The residue to look at first on this target, an antitoxin from Bifidobacterium, is a methionine. It sits on a helix among leucines, a valine and an asparagine, and gives a helical binder a mostly greasy hollow to fill. Antitoxins of this kind typically work by neutralizing a partner toxin.

Target sequence: MSGTIHADRRYRDETNLLRLVEHLEHAFADASQVDSADALESDRRLFNSVAMEMLQAQESARRLSDEFLSSAPALPWKELRGLRNIIVHQYDEIESHALYESATANVKSLLEQLRPYVATIEDE

That methionine is Met54, with Leu24, Asn106, Val107 and Leu110 around it. Further along are a second greasy patch (Leu20, Phe68, Leu114, Tyr117), a loop running from Ala72 to Pro76, and a helix bearing Leu80, Leu83, Arg84 and Ile87. Everything said here about structure and binding is computed; none of it has been measured at the bench.

The binder is a 66-residue minibinder. Starting sequence: SEEIEYLYRLAERLLERAQRYQEQAKNGSGIAAVAAAIIAFFLLQYAALILNRIERLEEEERRRRQ

The two are predicted to dock like this:
């Protein structure tokens, strides 16, 4: 464990939240370089970048503490993690239309919802 | 098939939960609204993956009938 500074749970949650935001911003920026899902599919390097950023965003969200997540109504995180494992193991391909919509419209909506809180962390 | 029906019901439950969390995020403030927004976002992501899985299973069933 860190010996000189106690990592408090809030600091770790804030760090993972900022990482989540960074990955979502990168996914949005990359996906926004094209104007359609078909165009994204045609650019394998860009497609792979968007997919990786979205997966890294999920990983950052997974690292958020139970206490952070319980501030909203309870969600069965064990079942949600189990669902991810089932889909990943049975799925080895990401569909370009789903990825494009997720990385553009859905990411934009989430980033707008997160912005006021993220601003308070960055002003610290 | 039973797997497809199970997956549809699972996706439906995830979408309904995501909608409730989206409303909590919209109507709330502070850390609770942020948590709700994140939960809703990933529930939508999982539902989309399930729907893609269903589409593949339906295509496989159609090919088996030909």
């Amino acid at each position: 464990m860190s010996g000189t500074i106690h990592a408090d749970r809030r600091y770790r949650d804030e760090t993972n939240l900022l990482r989540l935001v960074e990955h979502l911003e990168h996914a949005f920026a990359d996906a926004s370089q094209v104007d359609s899902a078909d165009a994204l599919e045609s650019d394998r390097r860009l497609f792979n970048s968007v997919a990786m950023e979205m997966l890294q965003a999920q990983e950052s969200a997974r690292r958020l503490s139970d206490e952070f997540l319980s501030s909203a109504p309870a969600l069965p995180w064990k079942e949600l993690r189990g669902l991810r494992n089932i889909i990943v193991h049975q799925y080895d391909e990401i569909e370009s239309h789903a990825l494009y919509e997720s990385a553009t419209a859905n990411v934009k909506s989430l980033l707008e919802q997160l912005r006021p809180y993220v601003a308070t962390i960055e002003d610290e | 098939s039973e797997e497809i029906e199970y997956l549809y019901r699972l996706a439906e439950r995830l979408l309904e939960r995501a909608q409730r969390y989206q409303e909590q995020a919209k109507n709330g403030s502070g850390i609770a609204a942020v948590a709700a927004a994140i939960i809703a976002f990933f529930l939508l992501q999982y539902a989309a993956l399930i729907l893609n899985r269903i589409e593949r299973l339906e295509e496989e069933e159609r090919r088996r009938r030909q």

Two of its helices face the target, and the second makes most of the contacts. In the starting model, binder Phe41 fills the Met54 hollow, Ile38 and Val34 cover the second patch, Tyr21 on helix 1 meets the loop, and Tyr46 and Leu49 lie along the Leu83/Ile87 helix. Each trial below is compared with the incumbent, the best design so far.

Introducing p.Phe41Met into the binder is predicted to lower its affinity for the target. Phe41, mid-helix 2, touches Leu24, Met54, Asn106, Val107 and Leu110. The model doesn't place Met41 with confidence, so its contacts can't be read. Methionine is still greasy but has no aromatic ring, and that may be what the hollow misses. The incumbent stays.

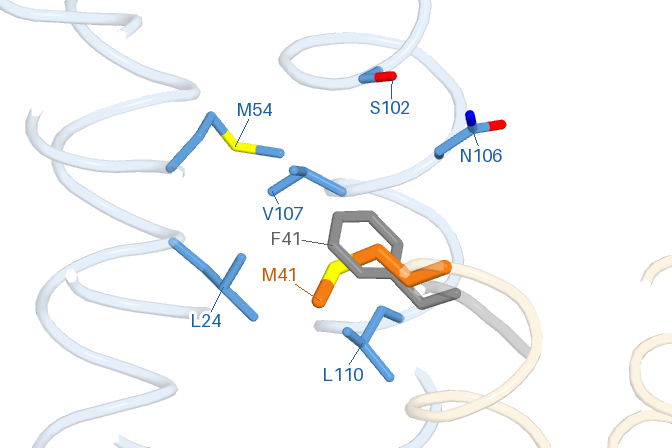
Close-up of p.Phe41Met near target Leu24, Met54, Val107 and Leu110, with the old side chain gray, the new one orange and the target's residues blue. Here and below, any dashes link polar atoms that lie close in one sampled model; the text counts only contacts that most of the models share.

Consider p.Leu49Ser. Relative to the incumbent, the predicted affinity of this binder is lowered. Leu49 is toward the far end of helix 2, against target Ile87 and Tyr91. Ser49 has no reliable modelled position, but a small polar side chain probably offers those two residues much less greasy surface. The starting design remains the incumbent.

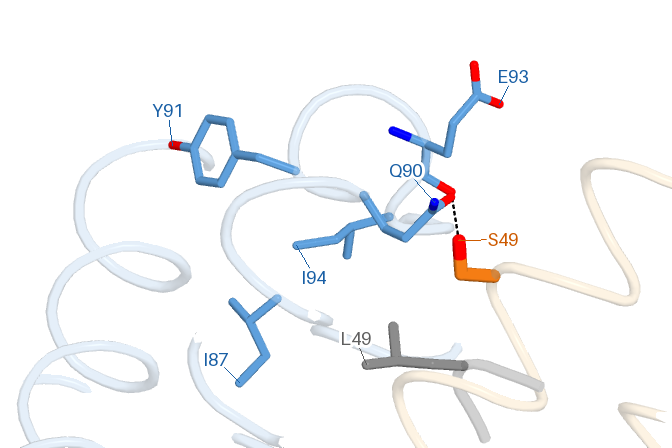
Close-up of p.Leu49Ser, with target Ile87, Gln90, Tyr91 and Ile94 among the residues drawn.

Seemingly, the p.Tyr21Phe/p.Ile31Glu variant's predicted affinity for the target is higher than the incumbent's. On helix 1, Tyr21 hydrogen-bonds to the backbone of Pro73 and Ala74 and touches Ala72, Pro73 and Leu75; Phe21 gives up the hydrogen bonds and keeps Ala72 and Leu75. At the start of helix 2, Glu31 touches the same Phe68 and Tyr117 that Ile31 did. These contacts don't explain the gain, and since the two mutations arrive together, neither can be credited alone. Both carry forward in the new incumbent.

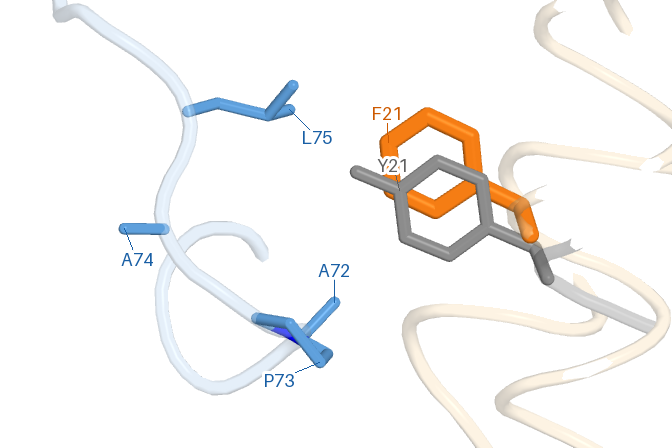
Close-up of p.Tyr21Phe beside target Ala72, Pro73, Ala74 and Leu75.

For p.Ile39Met/p.Phe42Val, the predicted effect on binding is null. Both positions are in the middle of helix 2. Met39 keeps Ile39's contacts with Leu69 and Leu75 and adds Trp77, while Val42 only grazes Gln58 and Ala61, where Phe42 sits firmly. A gain at one site may be offsetting a loss at the other, but the pair can't be separated. Neither mutation is kept.

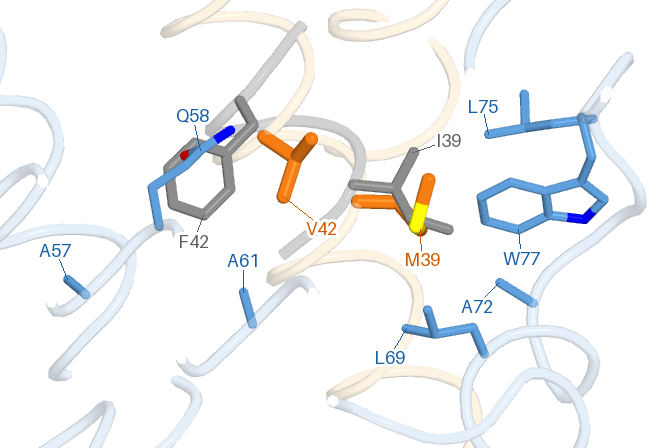
Close-up of p.Ile39Met/p.Phe42Val, with target Gln58, Ala61, Leu69, Leu75 and Trp77 among the residues drawn.

Introducing p.Val34Ile into the binder is predicted to lower its affinity for the target. Val34, early in helix 2, touches Phe68, Leu114 and Tyr117. Ile34 keeps the last two and loses Phe68. The side chain is just as greasy but larger, so the likely problem is fit rather than polarity. The incumbent keeps Val34.

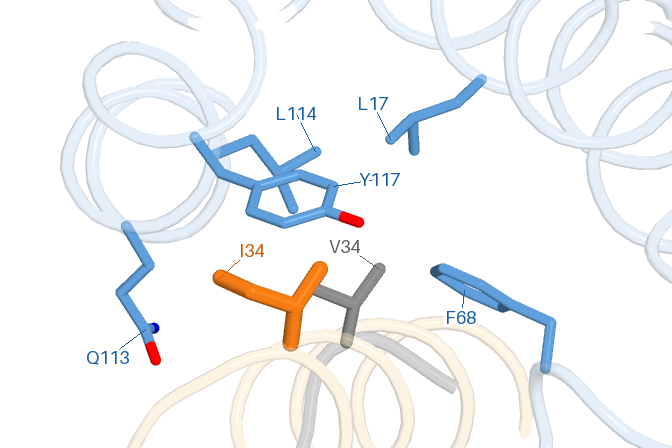
Close-up of p.Val34Ile near target Leu17, Phe68, Leu114 and Tyr117.

Consider p.Phe41Ala. Relative to the incumbent, this binder's predicted affinity is lowered, and by a large margin. This is the Met54 hollow again, where Phe41 rests against Met54, Asn106, Val107 and Leu110. The modelled placement of Ala41 can't be trusted, but alanine is far too small to fill the space a phenylalanine leaves, which probably accounts for much of the drop. Phe41 stays.

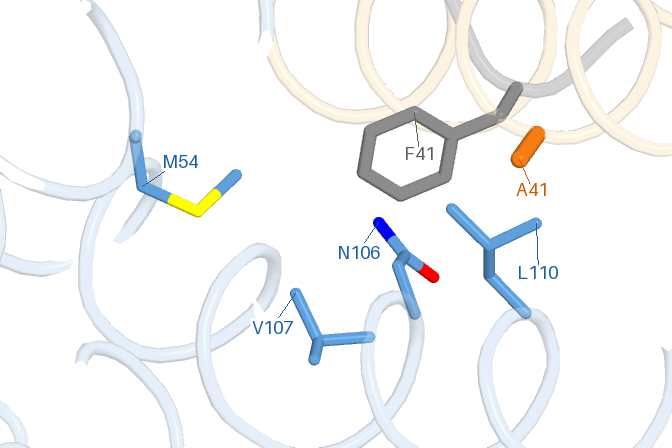
Close-up of p.Phe41Ala facing target Met54, Asn106, Val107 and Leu110.

Seemingly, the p.Ala35Phe variant's predicted affinity for the target is much lower than the incumbent's. Ala35 is on helix 2, close against Phe68 and Leu69. No dependable pose comes out for Phe35. The likeliest reading is crowding: a small side chain sits here, and a large ring may have nowhere to go. The incumbent is unchanged.

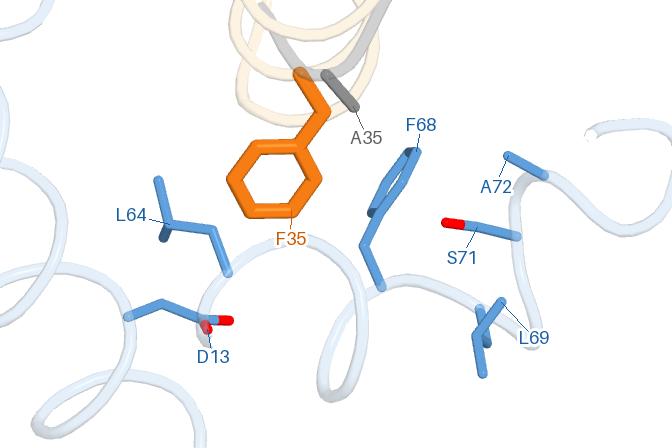
Close-up of p.Ala35Phe, with target Leu64, Phe68, Leu69 and Ala72 among the residues drawn.

For p.Val34Leu/p.Leu49Tyr, the predicted effect on binding is unfavorable. Leu34 holds all three of Val34's contacts (Phe68, Leu114, Tyr117). Further down helix 2, Leu49 touches Gln90 in the incumbent's model, whereas Tyr49 turns up against Ile86. The contacts don't say which mutation does the harm, or whether both do. Neither is carried forward.

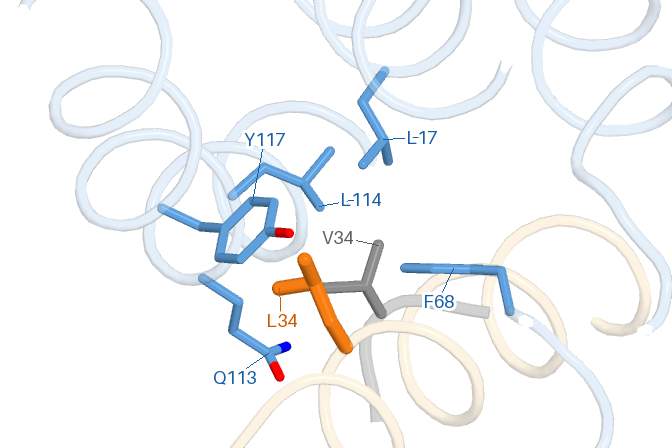
Close-up of p.Val34Leu near target Leu17, Phe68, Leu114 and Tyr117.

Introducing p.Tyr46Phe into the binder is predicted to lower its affinity for the target. On contacts alone this is odd: in this comparison Tyr46, on helix 2, holds nothing steadily, while Phe46 settles on Leu83 and Ile87. The only chemical change is the lost hydroxyl, so a polar group may be worth having here, though the contacts don't show why. Tyr46 stays.

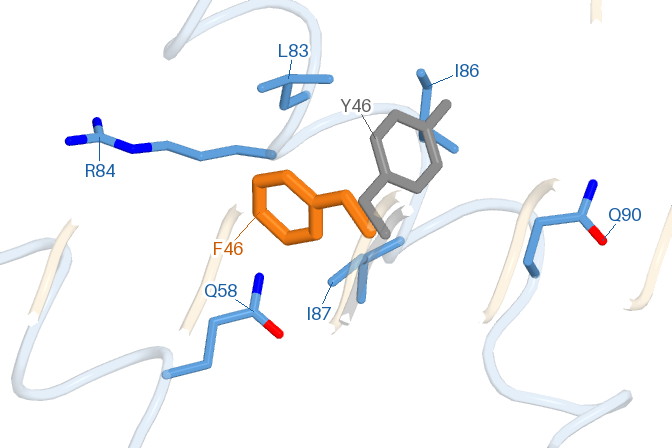
Close-up of p.Tyr46Phe, with target Gln58, Leu83, Ile87 and Gln90 among the residues drawn.

Consider p.Gln45Phe. Relative to the incumbent, the predicted affinity of this binder is raised. Gln45 is one helical turn after Phe41 and makes a hydrogen bond to target Ser102. Phe45 trades that bond for contact with Met54, Leu99 and Ser102. A greasy ring probably suits Met54 and Leu99 better than a polar amide does. This mutation carries forward, joining Phe21 and Glu31 in the new incumbent.

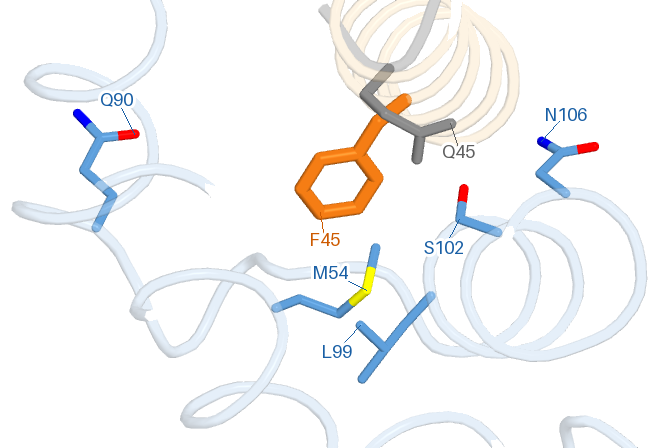
Close-up of p.Gln45Phe beside target Met54, Leu99 and Ser102.

Seemingly, the p.Gln22Asn variant's predicted affinity for the target is the same as the incumbent's. Gln22, on helix 1, has no lasting contact with the target, and Asn22 merely brushes Gln113. With so little touching before or after, a null result is unsurprising. Gln22 is retained.

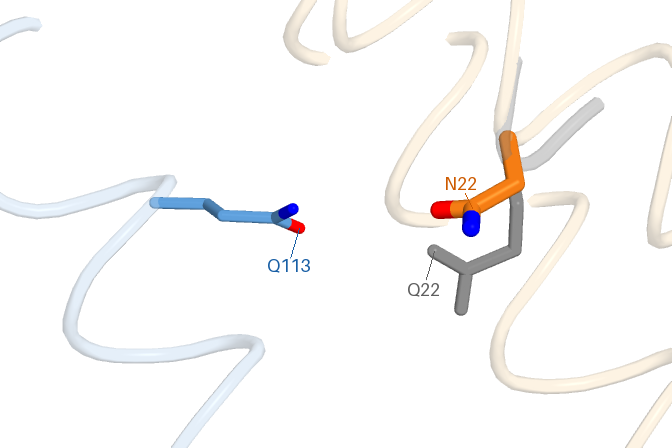
Close-up of p.Gln22Asn and target Gln113.

For p.Phe41Tyr, the predicted effect on binding is unfavorable. Tyr41 keeps every contact Phe41 has, with Leu24, Met54, Asn106, Val107 and Leu110, and adds a hydrogen bond to the backbone of Ser102. The prediction still falls. The extra hydroxyl is probably a poor match for such greasy surroundings, and the new bond doesn't make up for it. The incumbent keeps Phe41.

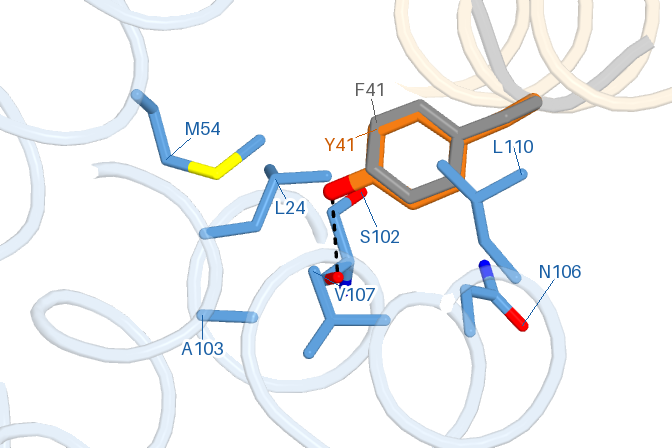
Close-up of p.Phe41Tyr, with target Leu24, Met54, Ser102, Val107 and Leu110 among the residues drawn.

Introducing p.Leu14Ile/p.Ala37Ile into the binder is predicted to lower its affinity for the target. Locally both look fine: on helix 1, Ile14 sits more firmly on Leu83 than Leu14 does, and on helix 2, Ile37 adds Leu110 to Ala37's contact with Gln113. Elsewhere, though, Phe21 loses Ala72 and Val34 loses Leu114. The added bulk may shift the helices slightly, but the two mutations can't be told apart. Neither is kept.

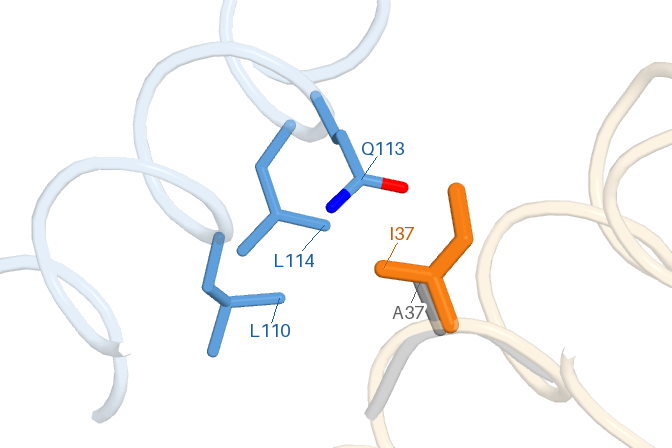
Close-up of p.Ala37Ile near target Leu110, Gln113 and Leu114.

Consider p.Tyr46His. Relative to the incumbent, the predicted affinity of this binder is neither raised nor lowered. Tyr46 now lies on Leu80, Leu83, Arg84 and Ile87. His46 keeps Leu80 and Leu83, gives up Arg84 and Ile87, and gains Gln58 through both packing and a hydrogen bond. Histidine is aromatic and polar, as tyrosine is, which may be why the swap is tolerated. The incumbent still carries Tyr46.

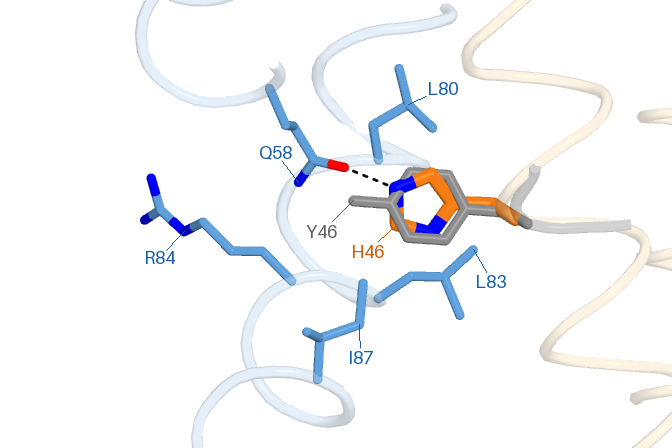
Close-up of p.Tyr46His beside target Gln58, Leu80, Leu83, Arg84 and Ile87.

Seemingly, the p.Arg56His variant's predicted affinity for the target is the same as the incumbent's. Arg56, late in helix 2, only skims Glu93 and Glu95, and His56 only skims Glu95. Such faint contact probably contributes little either way. Arg56 remains.

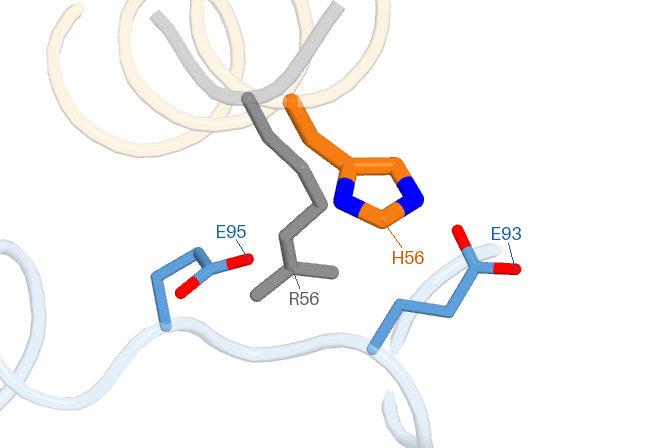
Close-up of p.Arg56His near target Glu93 and Glu95.

For p.Ala35Thr, the predicted effect on binding is unfavorable. Ala35 rests on Phe68. Thr35 hydrogen-bonds to that residue's backbone and touches Leu69 and Ala72 instead. As the new contacts don't pay off, the likely cost is putting a bulkier, more polar side chain in a tight, greasy spot. Ala35 stays in the incumbent.

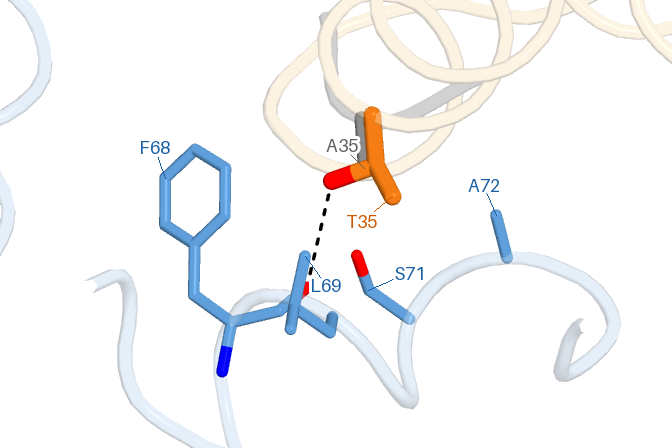
Close-up of p.Ala35Thr facing target Phe68, Leu69, Ser71 and Ala72.

Introducing p.Arg53His into the binder is predicted to keep its affinity for the target. Arg53, in the last part of helix 2, forms a salt bridge with Glu93, and His53 has no steady contact at all. Losing a salt bridge at no predicted cost suggests that this one adds little. The incumbent is unchanged.

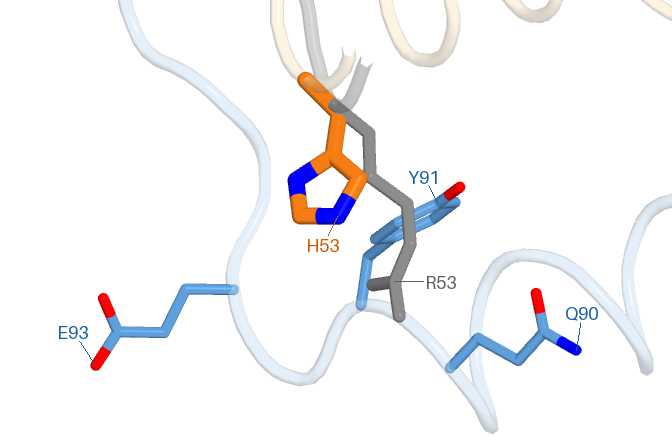
Close-up of p.Arg53His near target Gln90, Tyr91 and Glu93.

Consider p.Ala48Leu. Relative to the incumbent, the predicted affinity of this binder is raised. Ala48, on helix 2 just past Phe45, touches only Ala98. Leu48 keeps that contact and reaches Glu101 as well. The larger greasy side chain probably covers more of the target's surface here. The mutation is kept.

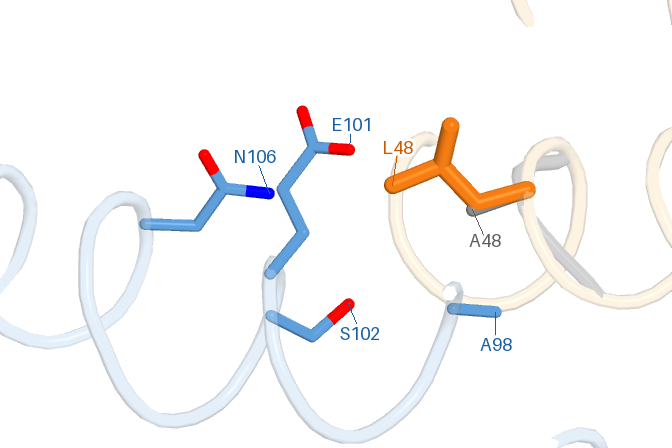
Close-up of p.Ala48Leu, with target Ala98, Glu101 and Ser102 among the residues drawn.

That makes the best design overall the starting binder plus p.Tyr21Phe/p.Ile31Glu/p.Gln45Phe/p.Ala48Leu. Its predicted affinity is far higher than the starting design's, and its interface is modelled with confidence. Final sequence: SEEIEYLYRLAERLLERAQRFQEQAKNGSGEAAVAAAIIAFFLLFYALLILNRIERLEEEERRRRQ

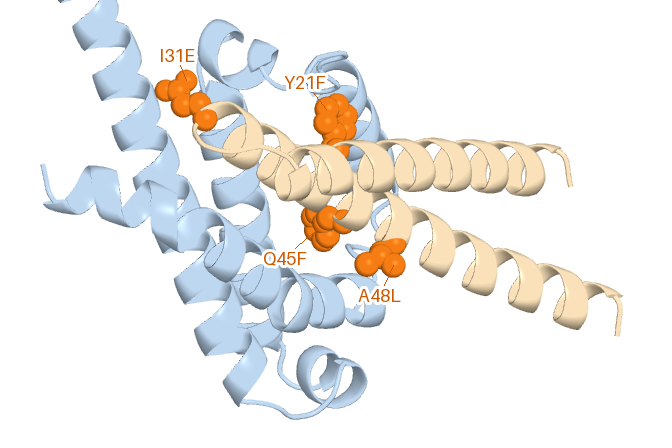
The whole final complex, with the target pale blue, the binder pale orange and the side chains that differ from the start shown as orange spheres.

So what does this target want from a binder, as far as the predictions go? Above all, a phenylalanine at 41 in the Met54 hollow. Methionine, tyrosine and alanine all do worse there, alanine by far the worst, which favors a side chain that is large, aromatic and free of polar groups. Next to it, the predictions favor phenylalanine over glutamine at 45, against Met54 and Leu99, and leucine over alanine at 48, against Ala98 and Glu101.

Around Phe68, size matters more than grease. Position 35 wants to stay alanine: threonine costs affinity and phenylalanine costs a great deal. Position 34 looks best as valine, since isoleucine lowers the prediction by itself and leucine does so alongside a second mutation. Along the Ile87 helix, keep leucine at 49; serine is worse, and tyrosine is in doubt because it was only tried together with the leucine at 34. At 46, an aromatic side chain with a polar group, tyrosine or histidine, is favored over plain phenylalanine.

Phe21 and Glu31 are worth keeping as a pair, with no claim about which one matters. The same caution applies to isoleucine at 14 and 37, unfavorable together, and to methionine at 39 with valine at 42, neutral together. Positions 22, 53 and 56 tolerate the swaps tried, so they look like poor places to seek affinity. What to avoid is polar groups in the Met54 hollow, extra bulk beside Phe68, and trusting a new hydrogen bond to pay for a poorer fit: Tyr41 and Thr35 each gain one, and both are predicted to bind less well.